The target is an Imm40 family immunity protein from Gammaproteobacteria.

Target sequence: MNIPEELKGKEITLGHLHLSEIAWRKIDALKLVGHLQSKGDFILGGDVLKKEVDGYRPNYDSWYLNQEDGDATQSAERARNYINKYPEGDYAFVFVVA

Starting binder sequence: MSEERRELAERARELMKELKKAKEDELGGKMAFDEVDTPRDKAFLVQRLIDGLRQFIFLNERAGTLTPEDRERAEDAIERLEELEEILAALD

Predicted structure:
């Protein structure tokens, strides 16, 4: 996945979980959703992490695209609705993109 | 550790063993459960595995290449992983 220029340097790495995946704080995650939507990418879902003293840890919350969300625009709207349930500051998001 | 928590921990170990063996038998791969220490961190690996299986179902369904056998196998794995996720959350 190509990272848009405005998001470079905003990546949250998950090396403490032995994962190479990238998490994003809410404001950056919403920008990424817009970028993915403009490319026509499907956002199949994501997982929510919470900021702890020693890194971001799972919040036991995730979402997934259902069959009714048939195009990239609908998948992006579902992602925004889910992300917007969380306040700024302590949360980050890892996406599942098709 | 209470008797209830001990039983949950034993069930979690059982499920992780089953999932690890199924993966090794099918793909020769390994599950990374031993690389993280806490139930919370293990639950995240479970979430990522569920995400991958859902992605597999989604992509193959849209391509018309999802066999009933592959769907059943993937859905069964998701069910086991969801049970494991619940147990790990309870152990946290």
């Amino acid at each position: 996945m190509n990272i848009p220029e405005e998001l470079k340097g905003k990546e949250i790495t998950l090396g403490h979980l032995h994962l190479s995946e990238i998490a994003w704080r809410k404001i950056d995650a919403l920008k990424l959703v817009g970028h993915l939507q403009s490319k026509g990418d499907f956002i199949l879902g994501g997982d929510v992490l919470k900021k702890e003293v020693d890194g971001y840890r799972p919040n036991y919350d995730s979402w997934y695209l259902n069959q009714e969300d048939g195009d990239a625009t609908q998948s992006a709207e579902r992602a925004r609705n889910y992300i917007n349930k969380y306040p700024e500051g302590d949360y980050a998001f890892v996406f599942v993109v098709a | 550790m209470s008797e209830e928590r001990r039983e949950l921990a034993e069930r979690a170990r059982e499920l992780m063993k089953e999932l690890k063996k199924a993966k090794e038998d099918e793909l020769g791969g390994k599950m990374a459960f031993d690389e993280v220490d806490t139930p919370r961190d293990k639950a995240f690996l479970v979430q990522r595995l569920i995400d991958g299986l859902r992605q597999f179902i989604f992509l193959n369904e849209r391509a018309g290449t999802l066999t009933p056998e592959d769907r059943e196998r993937a859905e069964d794995a998701i069910e086991r992983l969801e049970e494991l996720e619940e147990i790990l959350a309870a152990l946290d």

All structures and effects on binding described here are computed, not measured.

The first candidate combines R48V and Q55E in the binder's second helix and scores far below the starting design. Originally, binder Arg48 forms salt bridges with target Glu21 and Asp47, while binder Gln55 rests against target Leu44 and Val96 and hydrogen bonds to the Val97 backbone. The mutant cannot be placed reliably on the target. Losing the charge pairing is a plausible cause, but the effects of the two mutations cannot be separated. The starting sequence remains the working design.

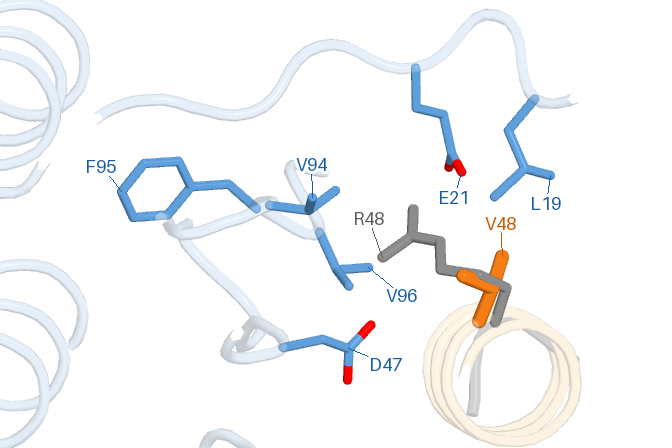
R48V, overlaid on the earlier design's pose, with the old side chain in gray, the new one in orange, and target residues including Glu21 and Asp47 in blue. Dashes in these pictures mark polar contacts in a single prediction; the text goes by what most predictions agree on, which may be fewer bonds.

A89Y, in the third helix, is predicted to weaken binding severely and is discarded. Binder Ala89 lies against target Tyr60, and with tyrosine in its place the model finds no dependable binding arrangement. A site that suits a methyl group may lack room for an aromatic ring.

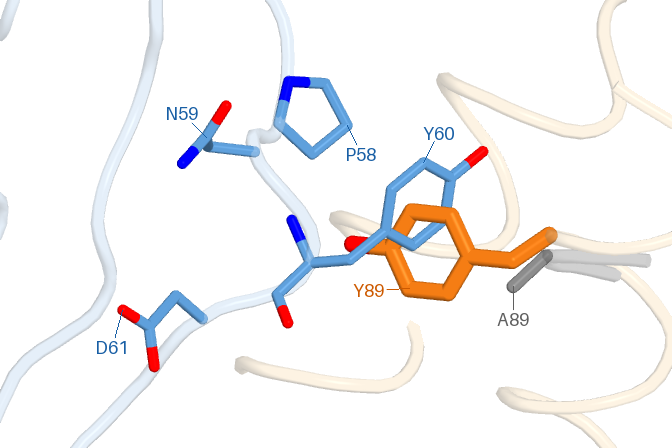
A89Y, overlaid on the earlier design's pose, with target Pro58, Asn59, Tyr60 and Asp61.

With D51H in the second helix, the candidate ranks higher and becomes the working design. Binder Asp51 touches target Val96 but puts a negative charge close to target Asp47. Histidine instead hydrogen bonds to Asp47, keeps the Val96 contact, and also meets target Gly45, Gly46 and Tyr64. The gain probably comes from exchanging repulsion for a hydrogen bond and fitting a ring against the glycines.

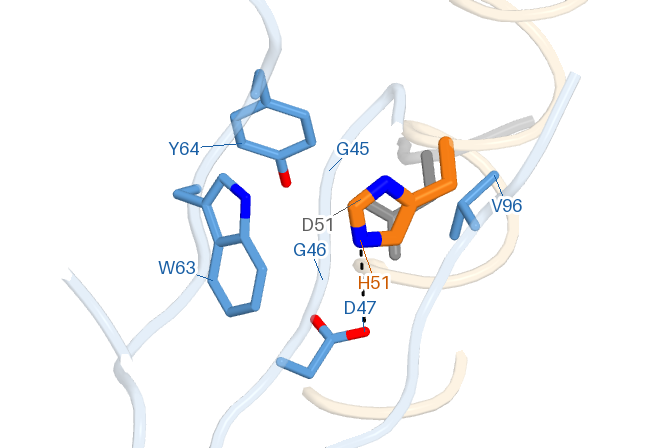
D51H with target Gly45, Gly46, Asp47, Tyr64 and Val96.

F58D, farther along the same helix, is expected to hurt binding greatly and is dropped. Binder Phe58 sits in a hydrophobic patch formed by target Phe42, Leu44, Leu65 and Ala98. The aspartate variant has no trustworthy placement, likely because a short, charged side chain covers little of this patch and is costly to remove from water.

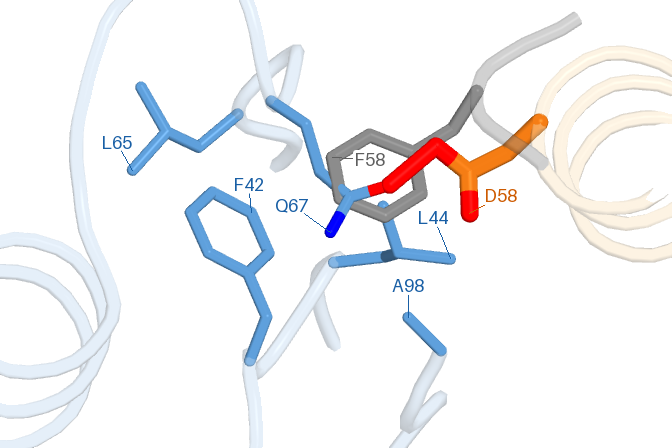
F58D with target Phe42, Leu44, Leu65 and Ala98.

The loop mutation E35A scores about level with the working design and is not adopted. Binder Glu35 contacts target His18, which the alanine only grazes. This suggests that the glutamate side chain contributes little.

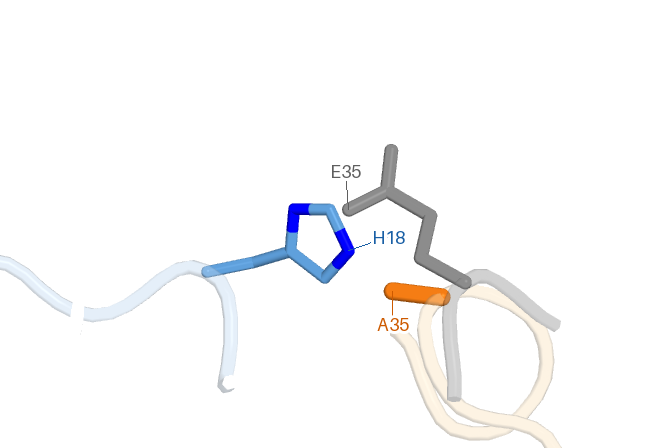
E35A with target His18.

Q55K is predicted to strengthen binding and is carried forward. In the working design, binder Gln55 contacts target Leu44 and hydrogen bonds to the backbone of target Val97, and lysine does the same. A charged amine may be a better partner for a backbone carbonyl, but the contacts alone do not explain the gain.

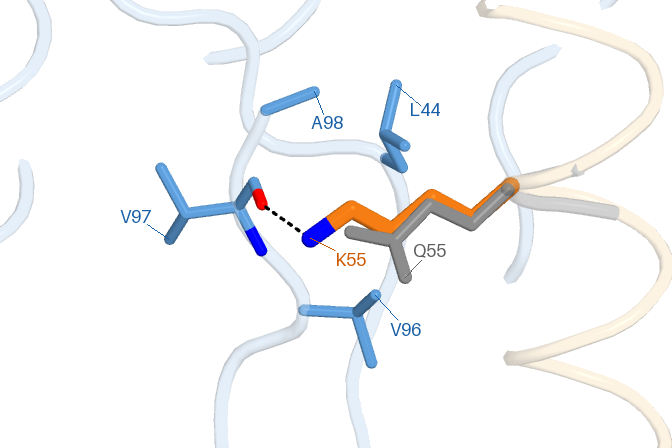
Q55K with target Leu44, Val96, Val97 and Ala98.

Repeated with Lys55 now in the binder, E35A leaves the ranking essentially unchanged and is set aside. Alanine gives up the packing against target His18 but retains a backbone hydrogen bond to it, an interaction that needs no particular side chain.

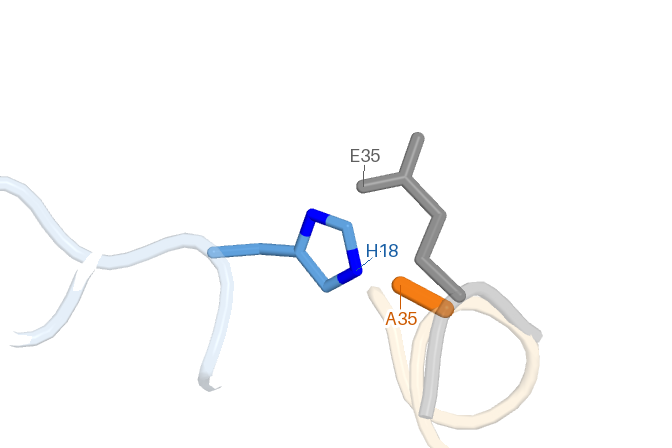
E35A beside target His18.

A candidate pairing F44Y with L59E, both in the second helix, ranks alongside the working design, and neither mutation is kept. Binder Phe44 is surrounded by target Leu17, Leu19, Asp47, Leu49 and Pro58. Tyrosine preserves these contacts and adds a hydrogen bond to Asp47. Binder Glu59 settles against target Ala98, which the leucine hardly reaches. Elsewhere, binder Lys55 gains contact with target Val96, while binder Ala43 and His51 lose contact with target Tyr60 and Gly45, respectively. These changes may be individually minor or may cancel.

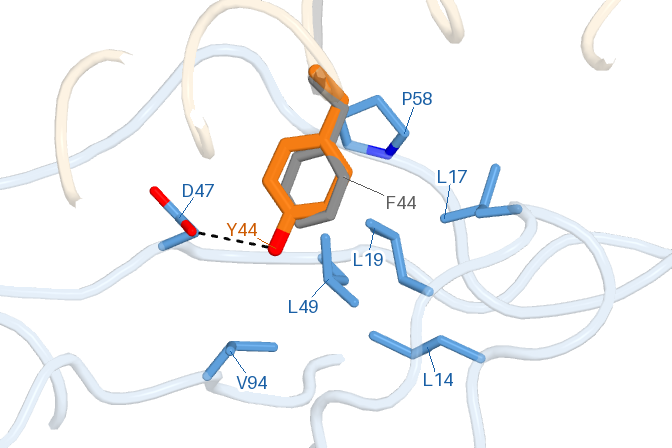
F44Y with target Leu17, Leu19, Asp47, Leu49 and Pro58.

E85V, in the third helix, scores above the working design and is retained. Neither glutamate nor valine at this position makes a persistent contact with the target, so the interface offers no direct explanation. An effect on the binder's own packing or overall charge is possible.

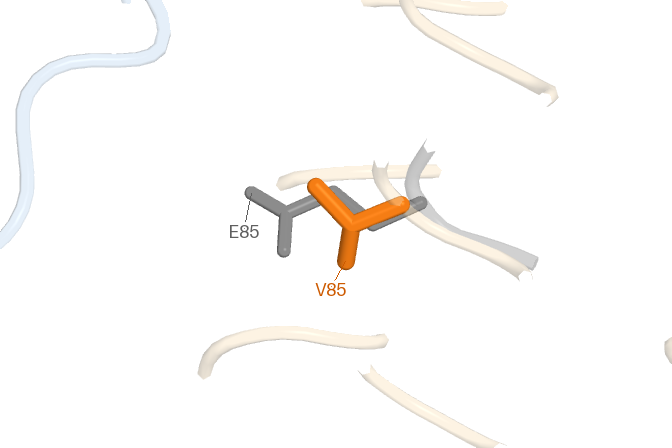
E85V, with no target residue near enough to be drawn.

Together, R48N and D92I rank far lower and are rejected. Binder Arg48 contacts target Leu19 and forms salt bridges with target Glu21 and Asp47, whereas the shorter, neutral asparagine only brushes Leu19 and Glu21. At the binder's C-terminus, Ile92 still touches target Tyr60 but lacks the hydrogen bond made by aspartate. Smaller shifts occur around binder Arg40 and His51. The lost salt bridges are a likely cause, since both candidates lacking Arg48 fare badly, although neither isolates that position.

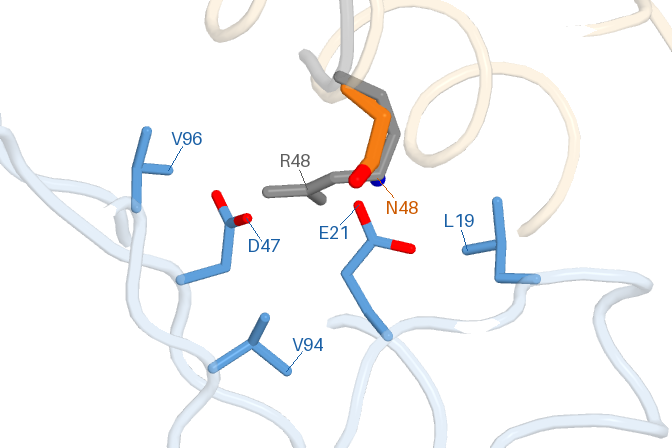
R48N with target Leu19, Glu21 and Asp47.

On the working design that includes Val85, E35A is expected to make no appreciable difference and is again left out. Alanine maintains the glutamate's contact with target His18 and adds a backbone hydrogen bond. That bond comes and goes among models with glutamate too, so it probably carries little weight.

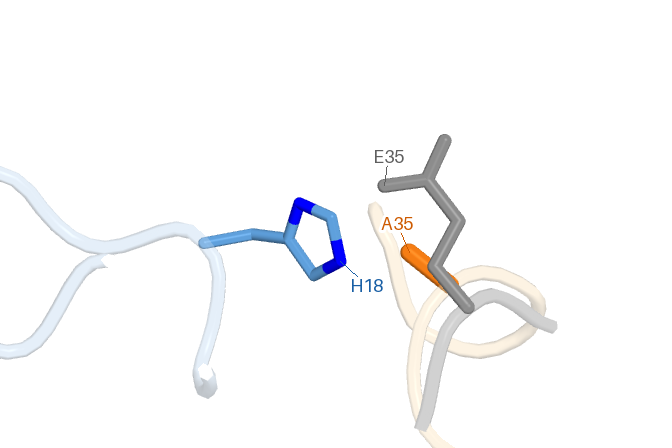
E35A and the neighboring target residue His18.

Shortening the same side chain with E35D also gives a comparable ranking, leaving the working design as it is. Aspartate keeps the negative charge and the contact with target His18, and shows the backbone hydrogen bond as well. The position appears indifferent to these changes in length and charge.

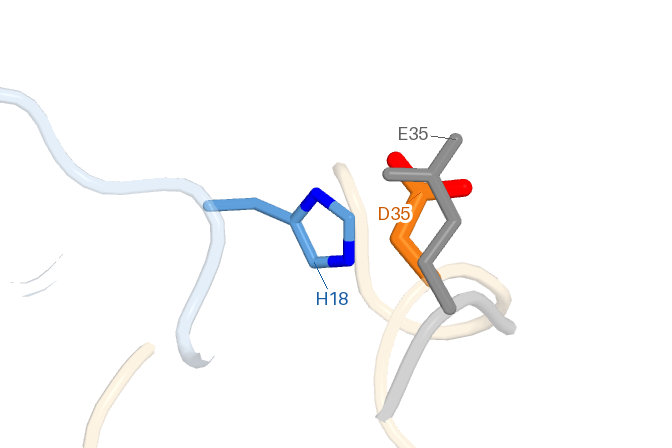
E35D with target His18.

When E35A is combined with L81A in the third helix, the candidate is predicted to bind more strongly, and both mutations enter the working design. Binder Ala35 keeps the contact with target His18 and gains the backbone hydrogen bond, while binder Val36 loses contact with target Leu17. Binder position 81 has no consistent target contact as either leucine or alanine. Because E35A alone is neutral on the same background, the gain seems to require L81A, alone or in combination, for reasons the contacts do not reveal.

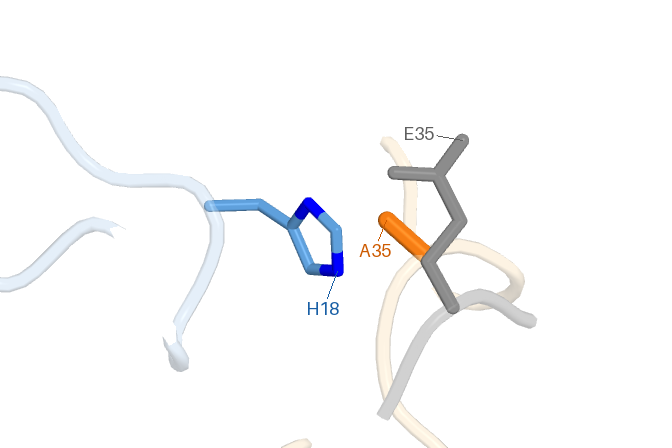
E35A shown next to target His18.

K55I scores below the working design, so lysine stays. Binder Lys55 touches target Leu44 and Ala98 and hydrogen bonds to the Val97 backbone. Isoleucine lies against target Leu44 and Val96, but its side chain cannot donate a hydrogen bond. Binder Asp41 and Phe44 also lose contact with target Leu17, and binder Ala35 loses its bond to target His18. Hydrophobic contact apparently does not make up for the polar interaction at this site.

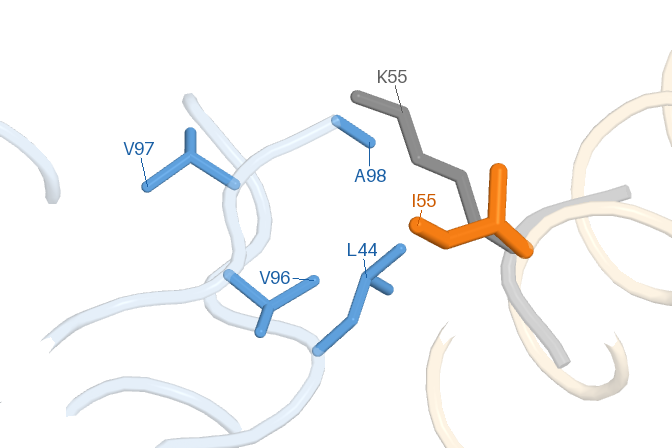
K55I with target Leu44, Val96, Val97 and Ala98.

A89V is expected neither to help nor to hurt, and is not taken up. Valine rests against target Tyr60 as alanine does. Set beside the result for A89Y, this suggests room for a modestly larger side chain, though not for a bulky ring.

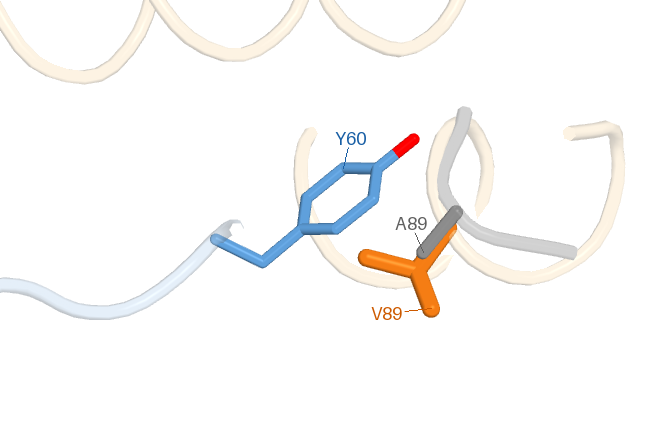
A89V with target Tyr60.

The candidate carrying R40P, near the start of the second helix, ranks about even with the working design, which is unchanged. Binder Arg40 forms a salt bridge with target Glu52 and contacts target Arg57, Pro58 and Tyr60. Proline keeps only the Tyr60 contact, while binder Phe44 gains one with target Leu14. Relief of repulsion from target Arg57 may offset the lost salt bridge, and proline is often tolerated in the first turn of a helix.

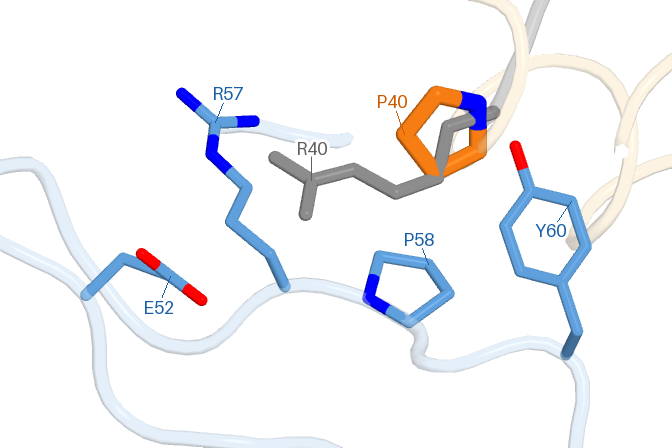
R40P with target Glu52, Arg57, Pro58 and Tyr60.

The best design overall carries E35A, D51H, Q55K, L81A and E85V. It ranks far above the starting design, and its interface is predicted with confidence.

Final binder sequence: MSEERRELAERARELMKELKKAKEDELGGKMAFDAVDTPRDKAFLVQRLIHGLRKFIFLNERAGTLTPEDRERAEDAIERAEELVEILAALD

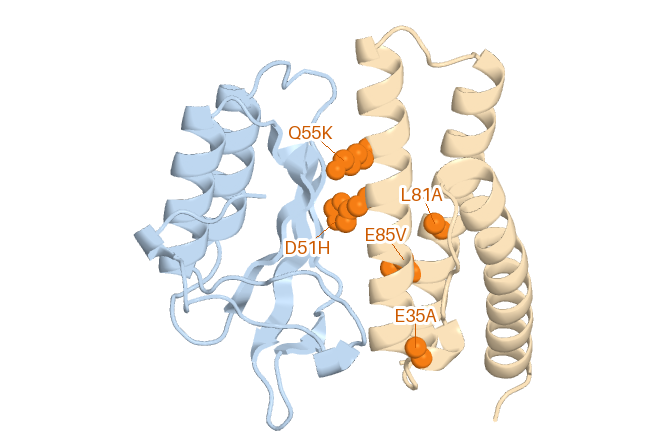
The final complex, with the target in pale blue, the binder in pale orange, and side chains that differ from the start as orange spheres.

Against this target, the predictions favor an interface carried by the binder's second helix, with aromatic residues on either side of a polar center. A ring at binder position 44, phenylalanine or apparently tyrosine, covers target Leu17, Leu19, Leu49 and Pro58, and binder Phe58 covers target Phe42, Leu44 and Ala98. Between them, binder Arg48 pairs with target Glu21 and Asp47, and binder His51 hydrogen bonds to that same aspartate. At binder position 55, a donor that reaches the target Val97 backbone is preferred, with lysine ranking above both glutamine and isoleucine.

At the margins, the predictions favor a small residue such as alanine or valine at binder position 89, facing target Tyr60, while binder positions 35 and 40 tolerate the replacements tried. Binder Val85 and Ala81, the latter tested only with Ala35, are favored despite having no stable target contact. The changes to avoid, by these predictions, are an acidic residue at binder position 51 or 58, a purely hydrophobic one at 55, a large ring at 89, and probably any loss of the positive charge at 48.